User: The target is a nucleotidyltransferase from Bacteroidota: MQEILENKKEVLKVICKTLKVQRLYAFGSVVTEKFGEDSDIDFLFSFADNLTVEEYTNNYFSLQYRLREVFNREIDLITERTLSNPYFIDSINETKELIYEA
The starting binder is a nanobody: QVQLQESGGGLVQPGGSLRLSCAASGSISSRDFRGWYRQVPGKERELVATIMPDGEKAFADSARGRFTISRGNAKNTVYLQMNNLKPEDTAVYYCWSFNVNVSYEPTWGQGTQVTVSS

Co-folded model of the target and the binder:
């Protein structure tokens, strides 16, 4: 796990619990040696079941906003169930690192 | 600045369908949250459907299974396909747009009336 992720692990747990995140993974450059000062951070995630449309929408926005604050850089969020390209899925599964699981 | 214009509202019989369009002008991004609220006179606005930056969609229970939301190919237009319409779907429908990197406040359209009546 990259030091930038490990250093924020406790704040990420609080954010995820507060926003009803079920799972959060990091993937892409942040889990590789190519990660640099200007790199975006890619996260794959899911929410707990039974969120209302308002909760889902607000919590998605809040997650993106809070992660951007924590890491001071652009954040790309991808929901687990929007993945449909099998080559992209395989790439993510080979490199992803678990950050939080409820 | 983003400006939004709804279209496609009108009068329809119960069980019918309508497709609402929300055209955006100005700086619009694939990273925008887009969605639809509706308002019945005398009631608070109800969030009906949202499409998230990654393409994930969320729906109110009243809309789930009957409505779909999609982005157009150019990302400037969002559609709400409403099927099996019921009298309780009668409302003014507002589209909205939000970009977390630009503002904390959404942009709203002017609204389009949908009336479901025999």
How does it sit?

Reply: All structures and outcomes here are computed, with no binding measurements behind them. Numbering runs sequentially along each chain, not by an antibody scheme. The nanobody covers a helical face bearing target Tyr56, Thr57, Tyr60 and Phe61. CDR2 extends to target Thr79, Arg81 and Thr82, CDR3 lies over Phe61 and Tyr65, and CDR1 reaches an acidic patch.

User: Binder Tyr104, in CDR3, packs against target Phe61 and Tyr65. What does Tyr104Arg do?

Reply: Predicted affinity increases, making this the working design. Arginine gives up Phe61 but packs on Tyr65 and hydrogen-bonds to it, which may suit this spot better. Binder Arg31 also loses two salt bridges, keeping the one to target Asp76.

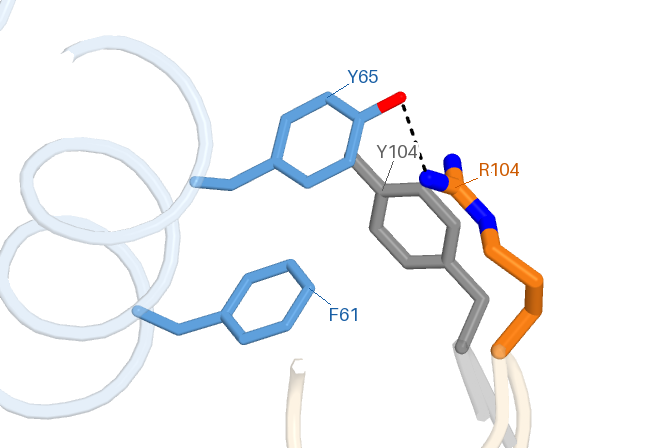
Tyr104Arg beside target Phe61 and Tyr65, with the old side chain gray, the new one orange and target residues blue. These views use one predicted model apiece and draw its polar contacts as dashes; the text counts only contacts that most of the models share.

User: And Arg31Lys, at that CDR1 salt bridge?

Reply: Predicted binding is essentially unchanged. Lysine pairs with target Asp76 too, so either positive side chain seems to serve. Arg31 stays.

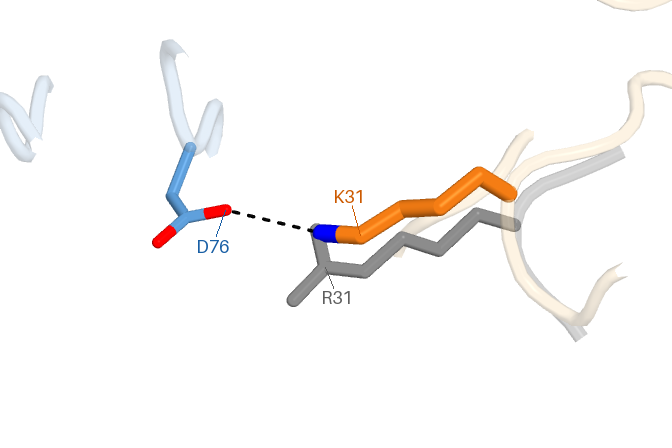
Arg31Lys near target Asp76.

User: In CDR2, Met52 touches target Tyr56, Thr57 and Tyr60. Binder Glu56 hydrogen-bonds to target Tyr56, pairs with Arg81 and packs on Thr79 and Thr82. Met52Phe+Glu56Gln?

Reply: Predicted affinity falls sharply, and the pair is dropped. Phenylalanine keeps methionine's partners. Glutamine adds a hydrogen bond to target Thr79 but loses the salt bridge, a plausible cause, though the swaps aren't separated.

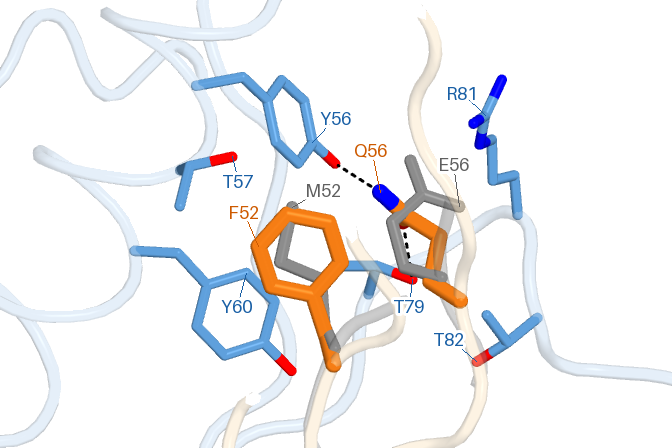
Met52Phe+Glu56Gln with target Tyr56, Thr57, Tyr60 and Arg81.

User: What about Phe33Tyr+Met52Phe? Phe33, in CDR1, rests on target Tyr60 and Phe61.

Reply: This is a better predicted binder and becomes the working design. Tyr33 keeps both contacts and adds a hydrogen bond to target Gln64, while Phe52 again covers Tyr56, Thr57 and Tyr60. Either could help, and Glu56Gln now looks the likelier cause of the previous loss.

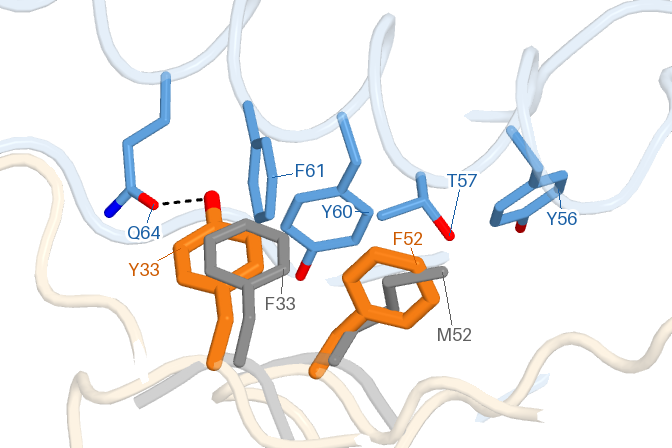
Phe33Tyr+Met52Phe against target Tyr56, Tyr60, Phe61 and Gln64.

User: Glu56 still pairs with target Arg81, and nearby Ala58 touches target Tyr56. How does Glu56Lys+Ala58Val fare?

Reply: Predicted binding is greatly reduced, so neither is kept. Valine adds contact with target Val53, but lysine loses the salt bridge and the hydrogen bond to Tyr56. A positive charge beside Arg81 is probably unfavorable.

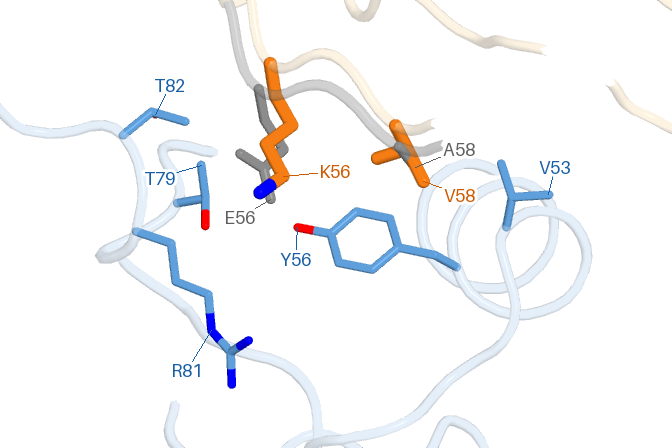
Glu56Lys+Ala58Val near target Val53, Tyr56 and Arg81.

User: Asp54, in CDR2, hydrogen-bonds to target Tyr60, Thr82 and both the side chain and backbone of Thr79, and touches Ile78. Asp54Glu?

Reply: The swap is predicted to be very damaging, and Asp54 stays. Glutamate retains only the Ile78 contact. The charge is the same, so the extra carbon likely pushes the carboxylate out of position.

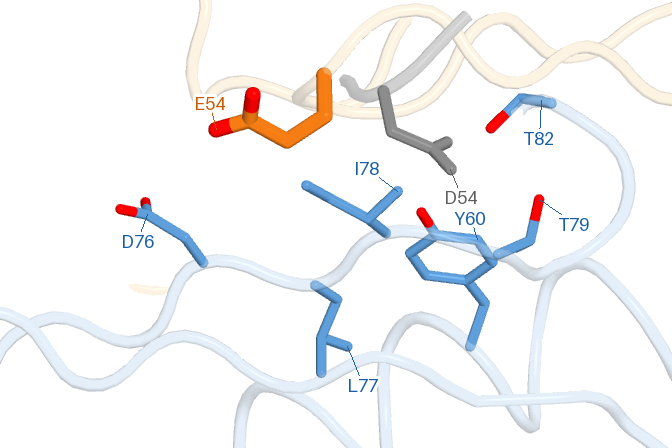
Asp54Glu among target Tyr60, Ile78, Thr79 and Thr82.

User: Next is Glu56Asp+Asn101Ser, changing the partner of target Arg81 and a CDR3 residue that hydrogen-bonds to target Arg68 and Glu74.

Reply: Predicted affinity rises, and both join the working design. Asp56 preserves the salt bridge and adds a hydrogen bond to target Thr79; Ser101 keeps only Glu74. The shorter acid may fit more snugly, but neither swap can take sole credit.

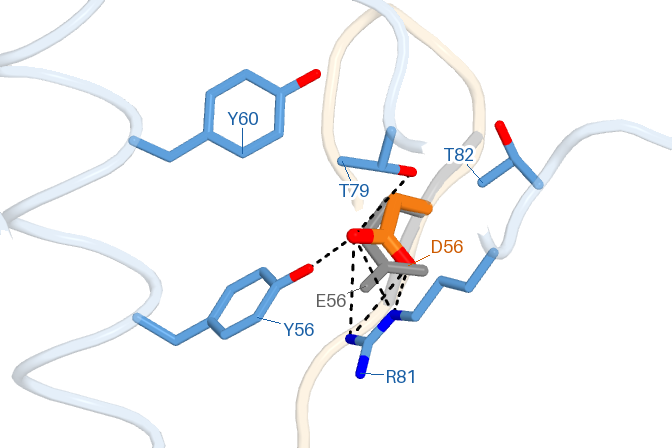
Glu56Asp with target Tyr56, Thr79, Arg81 and Thr82.

User: Arg31 now pairs with target Asp40 and Asp76 and touches Glu74. Thr50, in CDR2, hydrogen-bonds to target Thr57. Arg31Asn+Thr50Glu?

Reply: It is a far poorer predicted binder and is discarded. The complex can't be modelled reliably, so its contacts are unknown. Crowding a charged glutamate against Thr57 is one possible cause, and losing arginine's charge is another.

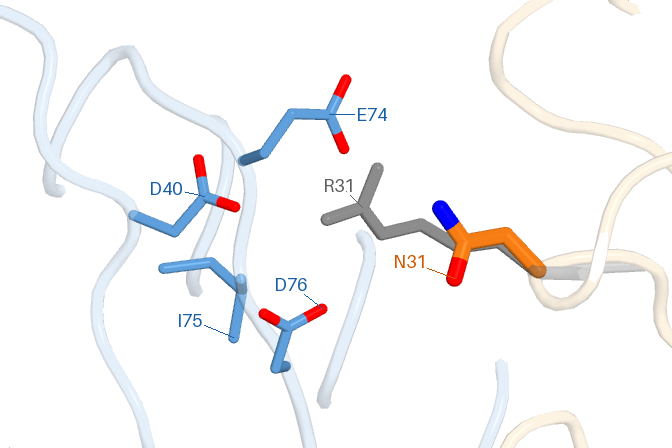
Arg31Asn, overlaid on the working design's pose, near target Asp40, Glu74 and Asp76.

User: Back at the hydrogen bonds to target Tyr60, Thr79 and Thr82, what happens with Asp54Asn?

Reply: Predicted affinity decreases, so aspartate remains. Asparagine still touches Ile78, but only its Tyr60 hydrogen bond survives. Similar size is apparently insufficient: this site seems to need both carboxylate oxygens as acceptors.

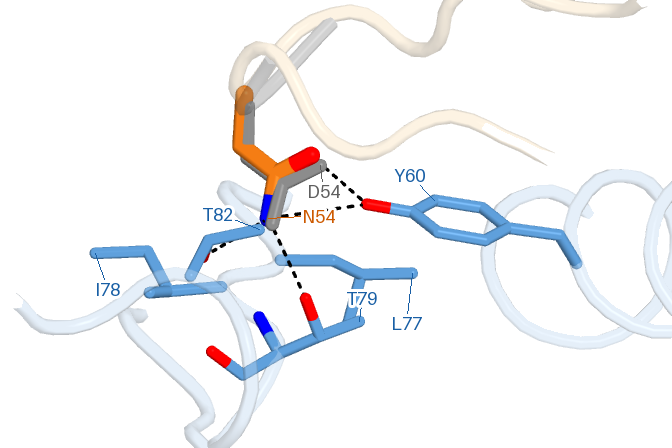
Asp54Asn beside target Tyr60, Thr79 and Thr82.

User: Arg31Val+Phe98Ile changes the arginine at the acidic patch and a CDR3 ring lying on target Phe61. What follows?

Reply: The pair is predicted to be tolerated, without a gain, and isn't adopted. Ile98 still packs on Phe61, while Val31 merely grazes target Gln64. The salt bridges seem dispensable, which shifts suspicion for the earlier loss toward Thr50Glu.

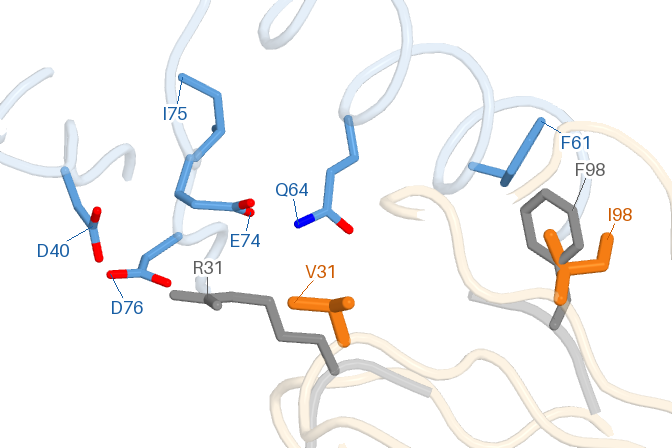
Arg31Val+Phe98Ile with target Asp40, Phe61, Gln64 and Asp76.

User: And Arg31His+Phe59Val? Besides that same arginine, it replaces a CDR2 residue that just brushes target Val53.

Reply: Predicted binding holds about level, and the working design stands. His31 finds no lasting partner, and Val59 remains peripheral. Arg31's salt bridges may add little because water competes for those charges.

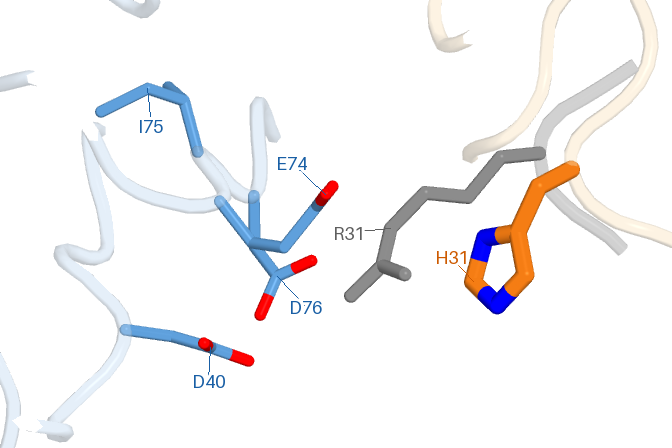
Arg31His near target Asp40, Glu74 and Asp76.

User: Asp56 bonds to target Tyr56, Thr79 and Arg81, while Val100, in CDR3, touches target Gln64. Asp56Phe+Val100Leu?

Reply: This is a poorer predicted binder and is set aside. Leucine reaches target Phe61, Tyr65 and Arg68 as well. Phenylalanine keeps the packing but loses the hydrogen bonds and salt bridge, which probably outweighs any added contact.

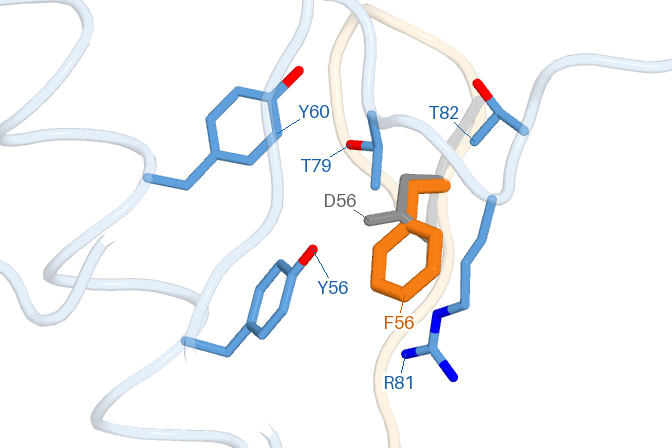
Asp56Phe against target Tyr56, Thr79, Arg81 and Thr82.

User: Tyr33 packs on target Tyr60 and Phe61 and hydrogen-bonds to Gln64. What about Tyr33Arg?

Reply: Predicted affinity falls steeply, so tyrosine stays. Arginine touches only Phe61. A flexible, charged chain is likely a poor substitute for a ring on this aromatic surface.

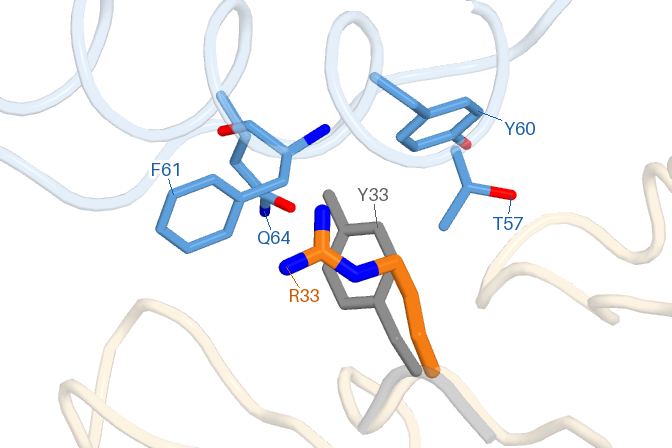
Tyr33Arg near target Tyr60, Phe61 and Gln64.

User: Phe52 covers target Tyr56, Thr57 and Tyr60, and Val100 meets target Gln64. How about Phe52Gln+Val100Ile?

Reply: Predicted binding is much reduced, and both are dropped. Isoleucine gains contacts, including a backbone hydrogen bond to target Arg68. Glutamine loses Thr57, and binder Thr50, Asp54 and Asp56 each lose a hydrogen bond. A hydrophobic residue at 52 may brace CDR2, though that swap isn't isolated.

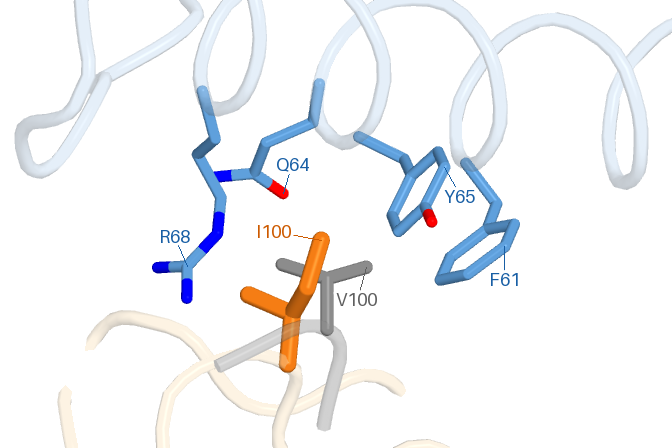
Val100Ile with target Phe61, Gln64, Tyr65 and Arg68.

User: Asp32, in CDR1, has no consistent target contact, and Lys57, in CDR2, hydrogen-bonds to target Arg81 through its backbone. Asp32Thr+Lys57Thr?

Reply: Predicted affinity hardly moves, so neither is carried forward. Thr32 also lacks a partner, and binder Thr57 keeps the backbone bond, which presumably depends little on the side chain.

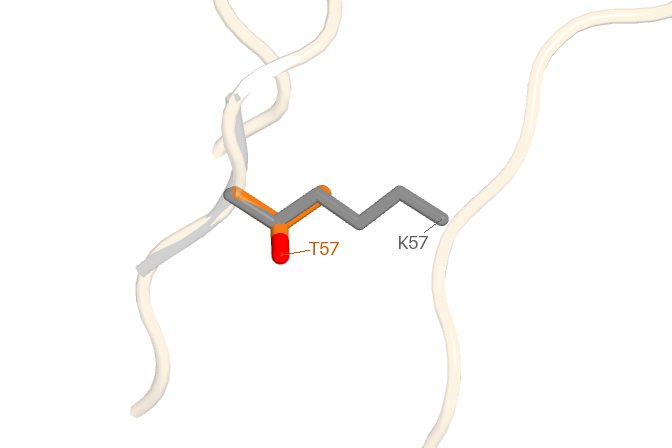
Lys57Thr, with no target residue near enough to draw.

User: What does Asp56Gln alone do to the bonds with target Tyr56, Thr79 and Arg81?

Reply: It is predicted to be highly damaging, and aspartate is retained. Glutamine still packs on Tyr56, Thr79 and Thr82, but the hydrogen bonds and salt bridge vanish, as does binder Lys57's bond to Arg81. Every design lacking an acid here fares worse, suggesting that the charge matters.

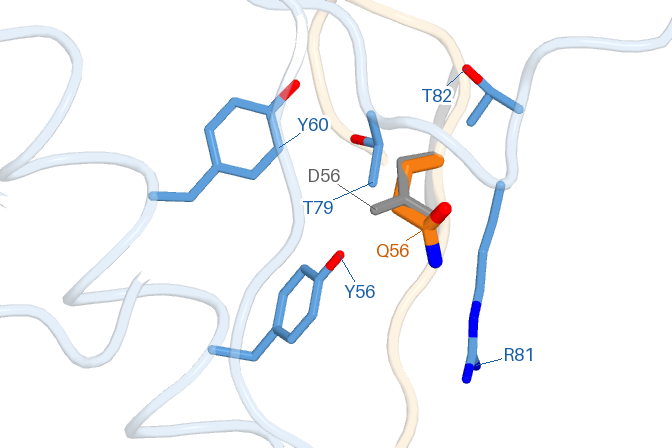
Asp56Gln beside target Tyr56, Thr79, Arg81 and Thr82.

User: Which design is best overall, and what does this target want?

Reply: The best carries Phe33Tyr+Met52Phe+Glu56Asp+Asn101Ser+Tyr104Arg, with a confidently modelled interface and far higher predicted affinity than the start: QVQLQESGGGLVQPGGSLRLSCAASGSISSRDYRGWYRQVPGKERELVATIFPDGDKAFADSARGRFTISRGNAKNTVYLQMNNLKPEDTAVYYCWSFNVSVSREPTWGQGTQVTVSS

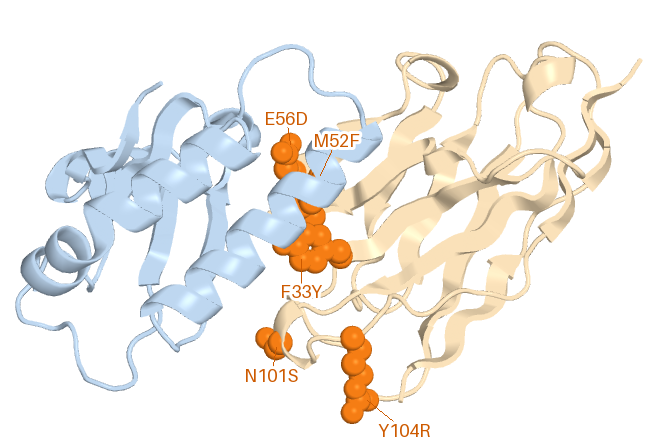
The final complex, target pale blue and binder pale orange, with changed side chains as orange spheres.

The predictions favor two acids in CDR2: aspartate specifically at binder 54, for target Tyr60, Thr79 and Thr82, and aspartate or glutamate at binder 56, facing Arg81. They also favor an aromatic at binder 33 and a large hydrophobic residue at 52 over the helical face, with arginine preferred to tyrosine at 104. Binder 31, 32, 57 and 59 appear permissive, and 98 accepts isoleucine.

They argue against lengthening or neutralizing Asp54, removing the acid at 56, and placing arginine at 33. Less certainly, they disfavor glutamine at 52 and glutamate at 50.